User: The target is the ribonuclease P protein component from Thiohalorhabdus denitrificans.

Target sequence: MSFGFPQAARIKKPREFQRVFKGGTKTVGRFFVVFALEHAEARPRLGLAVGRKVGNAVFRNRTKRIVRESFRHHQESLGGLDLVVVARGSAARGSPRQLTEDLAACWRRVAHDR

Starting minibinder: DEEEEKKARKESLIKLILAALFVLIEEGGSEDFEIDFESPNGTRTIYLSAEQLEDNIEEIYEILEEAIEKLEEEDD

Predicted complex (target, then binder):
Amino acid sequence: MSFGFPQAARIKKPREFQRVFKGGTKTVGRFFVVFALEHAEARPRLGLAVGRKVGNAVFRNRTKRIVRESFRHHQESLGGLDLVVVARGSAARGSPRQLTEDLAACWRRVAHDR
Amino acid sequence: DEEEEKKARKESLIKLILAALFVLIEEGGSEDFEIDFESPNGTRTIYLSAEQLEDNIEEIYEILEEAIEKLEEEDD
Repeated sequence: MSFGFPQAARIKKPREFQRVFKGGTKTVGRFFVVFALEHAEARPRLGLAVGRKVGNAVFRNRTKRIVRESFRHHQESLGGLDLVVVARGSAARGSPRQLTEDLAACWRRVAHDR
Repeated sequence: DEEEEKKARKESLIKLILAALFVLIEEGGSEDFEIDFESPNGTRTIYLSAEQLEDNIEEIYEILEEAIEKLEEEDD
């Protein structure tokens, strides 16, 4: 049964929605969490979620750029997926190299979880 | 049926985004968020408040649906 919006009235809390969500995978890294869902179309879609507590606007934009560049470099292995990447609070304390390495590891795990 | 596939993909993407927002809430508590949607023509950013997530999930669903529909129009 798919989740249409009329059924959302039964889900009163965000946490309850997360518990009933099925059909995708969750990959947890040191600095990022990656949600992935397979579908028939070849072109992947990328969404990126950042809480404003992660850092100031400059830092958040730099983190987003790192994610976008990493995604572009790994696109061939991510075909057929919709992806949403969450920057964890720990990302504020990671170097660009550490963030890039964590993303690469996440992409490999997402690709293997097919 | 192409229309059914498009609708299903949109609903799936909305669900992924909601799952991601719940992670942020669990890790950081109540806060404001920004969500970037990537397309070949650029990036669309949506801003959501903690208040919307706590008591107005229907509004969030509508906001996400509209943003994704606009992205799909650009792909046509």

All structures and binding effects here are computed predictions, not laboratory measurements.

With the starting binder as the reference, does Leu16→Lys/Glu38→Lys help or hurt?

Reply: It hurts predicted binding badly. In the reference, binder Leu16 nestles against target Phe21, Phe35, Leu37 and Val84, while binder Glu38 forms a salt bridge with target Arg68. The variant cannot be placed reliably. Burying a charge and facing arginine with lysine are both plausible causes.

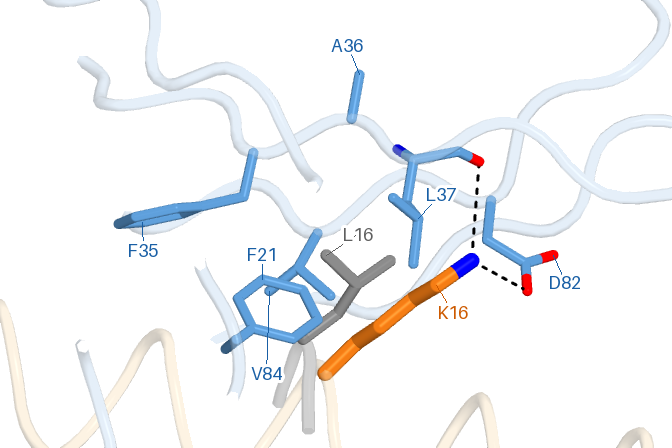
Leu16→Lys, with the old side chain gray, the new one orange, and target residues including Phe21, Phe35, Leu37 and Val84 blue. In every panel, a dashed line is a polar contact in that particular model; a bond that most other predictions lack is treated as absent in the text.

User: Does Leu18→Ala/Glu34→Asp still hold onto the target as well as before?

Reply: No, it is predicted to hold on less well. Alanine keeps little of binder Leu18's contact with target Phe17. On the binder's first strand, Asp34 retains the backbone hydrogen bond to target Val50 and salt bridges to Arg60 and Lys64. Lost hydrophobic packing may be the cost, though this pair does not isolate it.

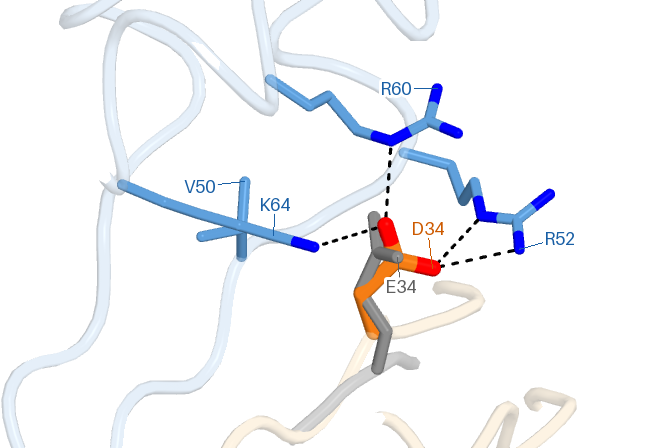
Glu34→Asp beside target Val50, Arg52, Arg60 and Lys64.

User: How should Glu11→Leu rank against the reference?

Reply: Level with it in predicted binding. Neither side chain makes steady target contact from this spot in the binder's first helix, which may explain the indifference.

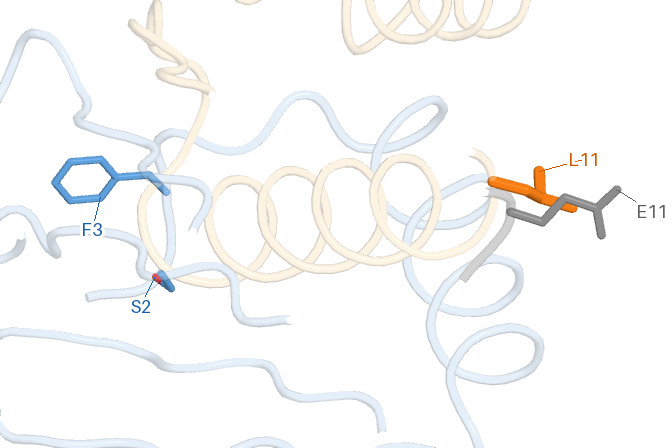
Glu11→Leu with target Ser2 and Phe3.

User: What is the expected affinity change for Phe37→Asn/Glu72→Ile?

Reply: A decrease is expected. Binder position 37 only grazes target Leu46 either way, while Ile72, in the third helix, gives up a salt bridge to target Arg45. That loss may matter, as may removing an aromatic side chain from the binder's strand.

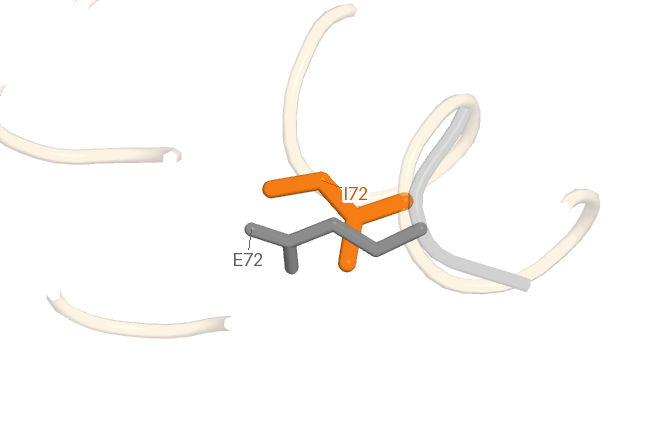
Glu72→Ile, with the old binder laid onto the new pose and no target residue near enough to draw.

User: Does Arg9→Lys/Leu13→Ser/Leu16→Met/Glu58→Ala help or hurt?

Reply: It hurts modelled binding. Lysine keeps neither binder Arg9's hydrogen bond to target His39 nor its salt bridges to Glu41 and Asp82. Binder Ser13 loses the packing against target Arg45 and Asp82. The pose shifts, and binder Met16 lacks leucine's contacts with target Phe21 and Phe35. Binder position 58 has no steady contact either way. No single edit can take the blame.

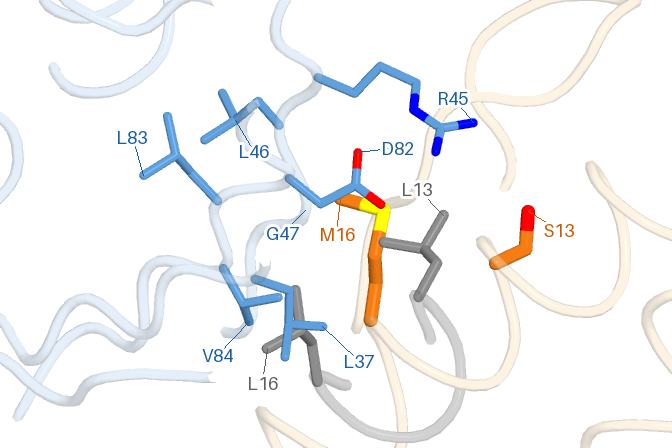
Leu16→Met/Leu13→Ser near target Leu37, Arg45, Leu46, Asp82 and Val84.

User: Does Leu24→Pro/Glu26→Asp/Asp36→Gly/Glu58→Leu hold on as well as the reference?

Reply: No, predicted binding is far weaker, and no dependable pose emerges. In the reference, binder Leu24 rests on target Ala49 and Val86, and binder Asp36 pairs with target Lys64 and Arg68; the two edited glutamates make little or no contact. Proline may disrupt the first helix, and glycine may loosen the strand while removing its salt bridges there.

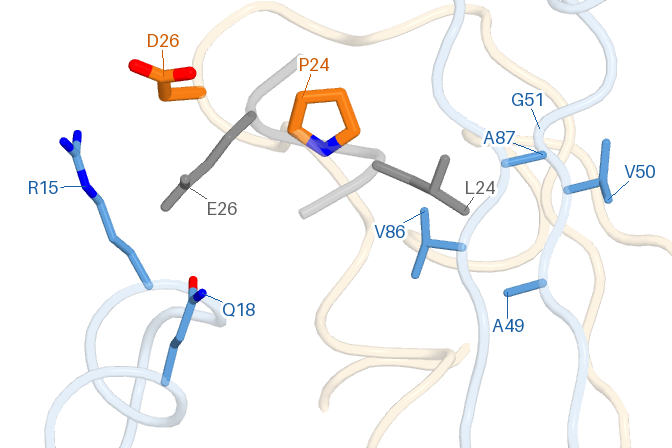
Leu24→Pro/Glu26→Asp laid onto the reference pose, near target Arg15, Gln18, Ala49 and Val86.

User: Where does Leu24→Lys rank?

Reply: Below the reference in predicted binding. Lysine still touches target Val86 but loses Ala49, and farther away binder Arg9 loses its bonds to target His39 and Glu41. A charged group probably suits this small hydrophobic patch less well than leucine.

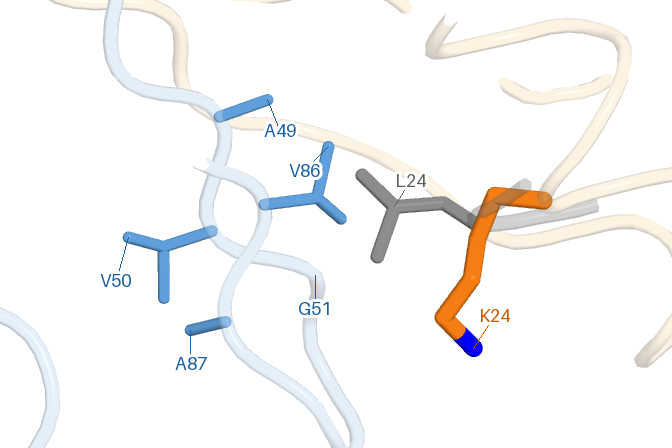
Leu24→Lys beside target Ala49 and Val86.

User: What affinity change is expected for Ser12→Ala/Phe22→Arg?

Reply: None to speak of is predicted. Binder Ala12 touches target Leu37 as serine does, while binder Arg22 gives up phenylalanine's packing against target Pro14 and Phe17. The contacts do not clearly explain why that loss is tolerated.

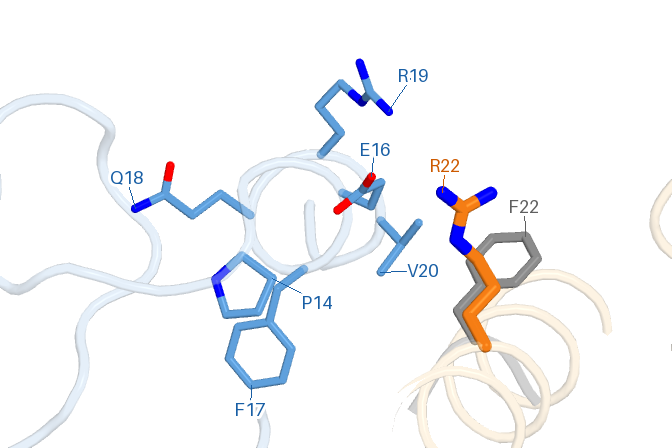
Phe22→Arg near target Pro14 and Phe17.

User: Does Glu31→Gln/Asp55→Asn help or hurt?

Reply: It helps predicted binding, and this design becomes the reference. In the binder's loop, Gln31 lies against target Gly51 and Lys53 and hydrogen-bonds to the backbone of Arg52 and Lys53, just as glutamate does. Binder position 55, in the second helix, has no steady contact before or after. Both edits remove a negative charge, but the contacts leave the gain unexplained.

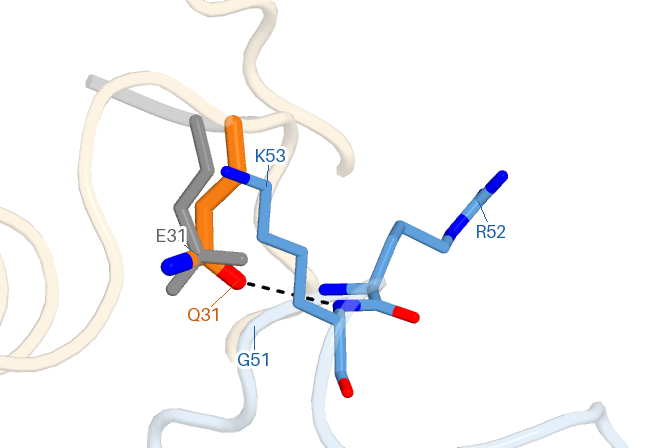
Glu31→Gln beside target Gly51, Arg52 and Lys53.

User: Does Glu34→Tyr/Thr43→Glu hold on as well as this new reference?

Reply: Yes, about as well in the prediction. Binder Tyr34 keeps the backbone bond to target Val50 but forfeits salt bridges to Arg52, Arg60 and Lys64. On the binder's second strand, Glu43 gains a bridge to target Arg68 as binder Asp36 loses its own. Backbone pairing may matter more than charge at position 34.

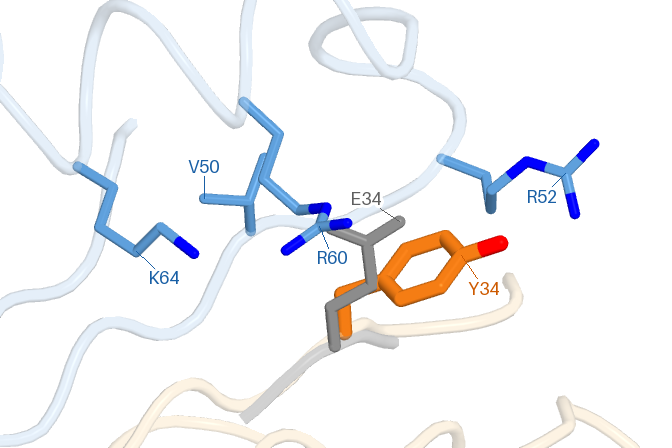
Glu34→Tyr with target Val50, Arg52, Arg60 and Lys64.

User: How should Leu13→Phe be ranked?

Reply: Above the reference in predicted binding, so it is carried forward. Here binder Leu13 contacts only target Asp82, whereas phenylalanine also reaches Arg45 and Val84. The larger ring probably fills the space between helix and target sheet better. One turn away, binder Arg9 regains its salt bridge to target Glu41.

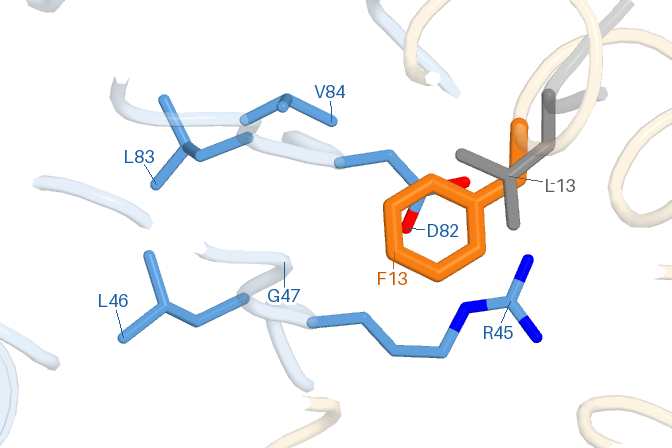
Leu13→Phe among target Arg45, Asp82 and Val84.

User: What is the expected affinity change for Asp32→Leu?

Reply: Essentially none is expected. This binder loop residue stops packing against target Arg52 but keeps their backbone-to-backbone hydrogen bond, which needs no acidic side chain.

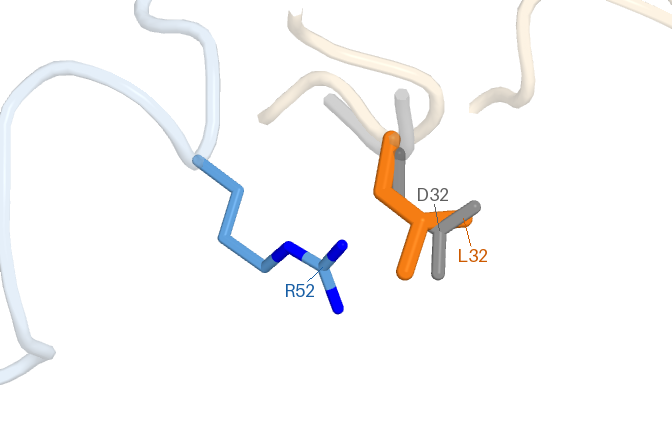
Asp32→Leu beside target Arg52.

User: Does Tyr47→Glu/Ile57→Arg help or hurt?

Reply: Neither, by the prediction. Binder Glu47 turns a glancing contact with target Arg52 into a salt bridge, while binder Arg57 loses a faint touch on target Ile11. The changes may offset each other, or both may matter little.

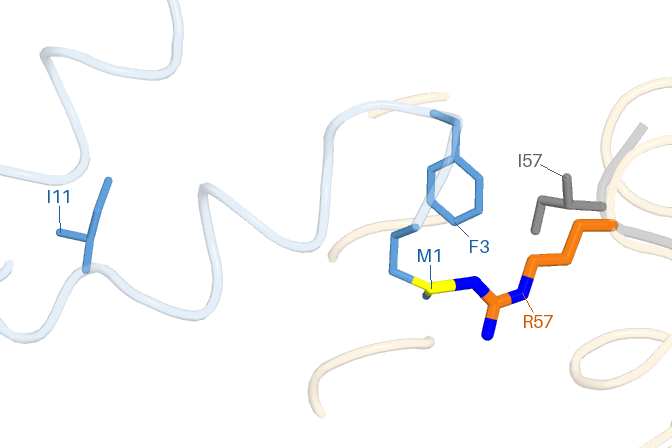
Ile57→Arg with target Met1, Phe3 and Ile11.

User: Does Lys15→Leu/Ile17→Thr/Gly28→Glu/Asp36→Glu hold on as well as before?

Reply: Yes, it is predicted to hold on even better, and it becomes the reference. Binder Leu15 settles against target Glu16, Phe17 and Val20, a surface lysine only brushes. Binder Thr17, like isoleucine, just grazes target Val84. Binder Glu28 keeps the backbone bond to target Lys53, adding contact with Arg88 and a hydrogen bond to the Gly89 backbone. Binder Glu36 keeps its salt bridges and adds packing against target Leu48. Greater reach and a better hydrophobic match may both contribute, but the pose also shifts, and no edit is isolated.

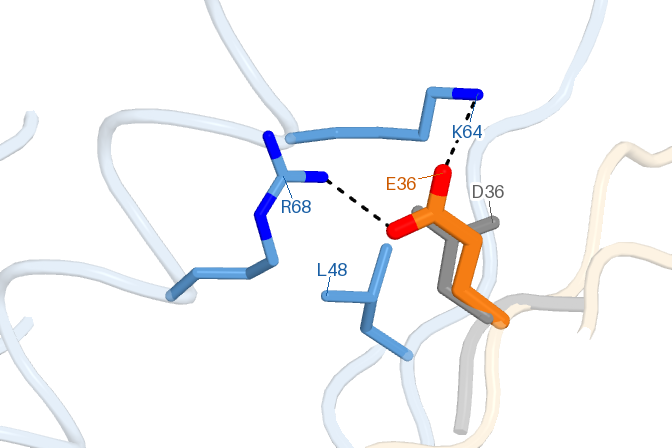
Asp36→Glu beside target Leu48, Lys64 and Arg68.

User: Where does Glu34→Asp rank on its own?

Reply: Level with the reference in modelled binding. The shorter acid keeps the backbone bond to target Val50 and the bridges to Arg60 and Lys64, and adds one to Arg52. This points toward Leu18→Ala as the cause of the earlier decline, although the surrounding design now differs.

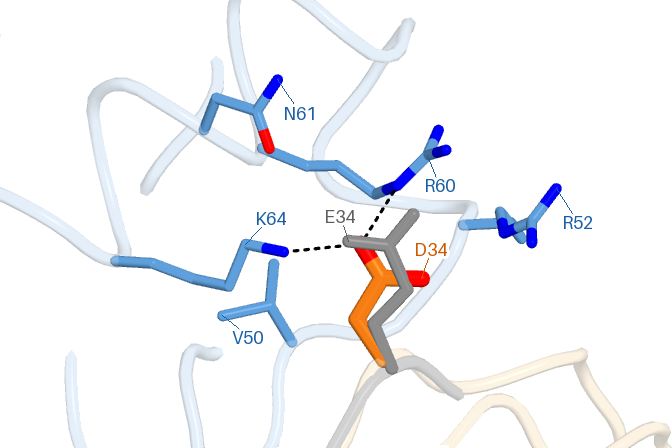
Glu34→Asp among target Val50, Arg52, Arg60 and Lys64.

User: What affinity change is expected for Ile35→Val/Ile57→Pro?

Reply: No appreciable change is predicted. The smaller binder Val35 only skims target Ala49, where isoleucine packs. Binder Pro57 maintains contact with target Arg10 and Ile11 and adds Gln7. Proline often disturbs helices, but seems tolerated at this spot in the third.

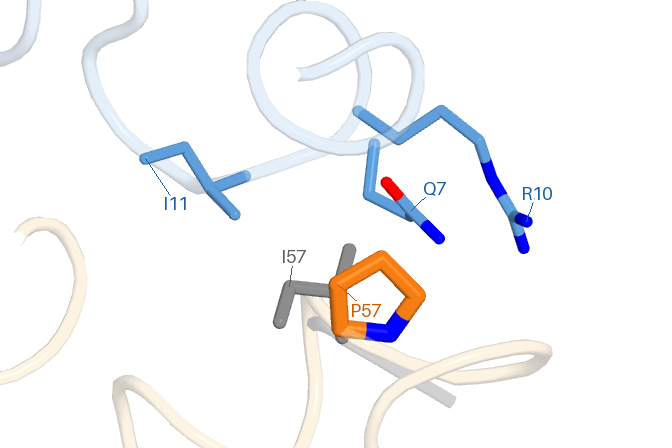
Ile57→Pro near target Gln7, Arg10 and Ile11.

User: Which design is best overall?

Reply: The one carrying Leu13→Phe/Lys15→Leu/Ile17→Thr/Gly28→Glu/Glu31→Gln/Asp36→Glu/Asp55→Asn. It ranks far above the start in predicted binding, with a confidently modelled interface.

Its sequence: DEEEEKKARKESFILLTLAALFVLIEEEGSQDFEIEFESPNGTRTIYLSAEQLENNIEEIYEILEEAIEKLEEEDD

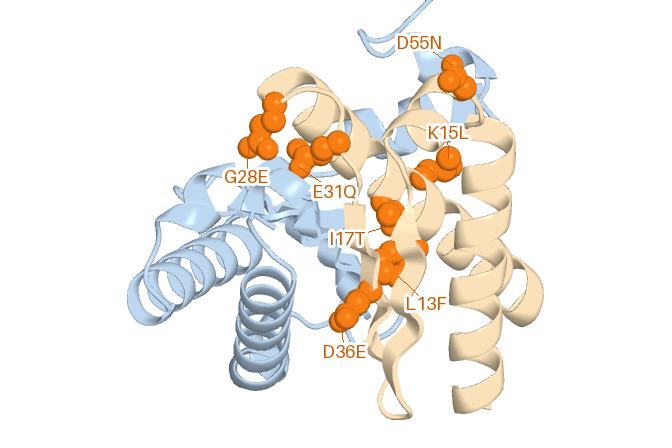
The final complex, with the target pale blue, the binder pale orange, and side chains that differ from the start as orange spheres.

User: What does this target want from a binder?

Reply: The predictions favor a helix with a hydrophobic face: binder Phe13 against target Arg45, Asp82 and Val84, binder Leu16 against target Phe35 and Leu37, and binder Leu24 against target Val86. Single edits support the choices at 13 and 24. Evidence for binder Leu15, Leu16 and Leu18 comes from combined edits, as does that for binder Arg9, which bonds to target His39, Glu41 and Asp82.

They also favor a strand whose positions 34, 36 and 38 pair with the backbone of target Val50, Leu48 and Leu46, presenting acids to target Arg60, Lys64 and Arg68. Binder position 34 also tolerates aspartate and, alongside Thr43→Glu, tyrosine. Binder Glu28, Gln31 and Glu72 supply further polar contacts, though an added salt bridge does not guarantee a gain.

The predictions argue against lysine at binder position 24 and, less directly, against lysine at 16 or 38, serine at 13, proline at 24 and glycine at 36.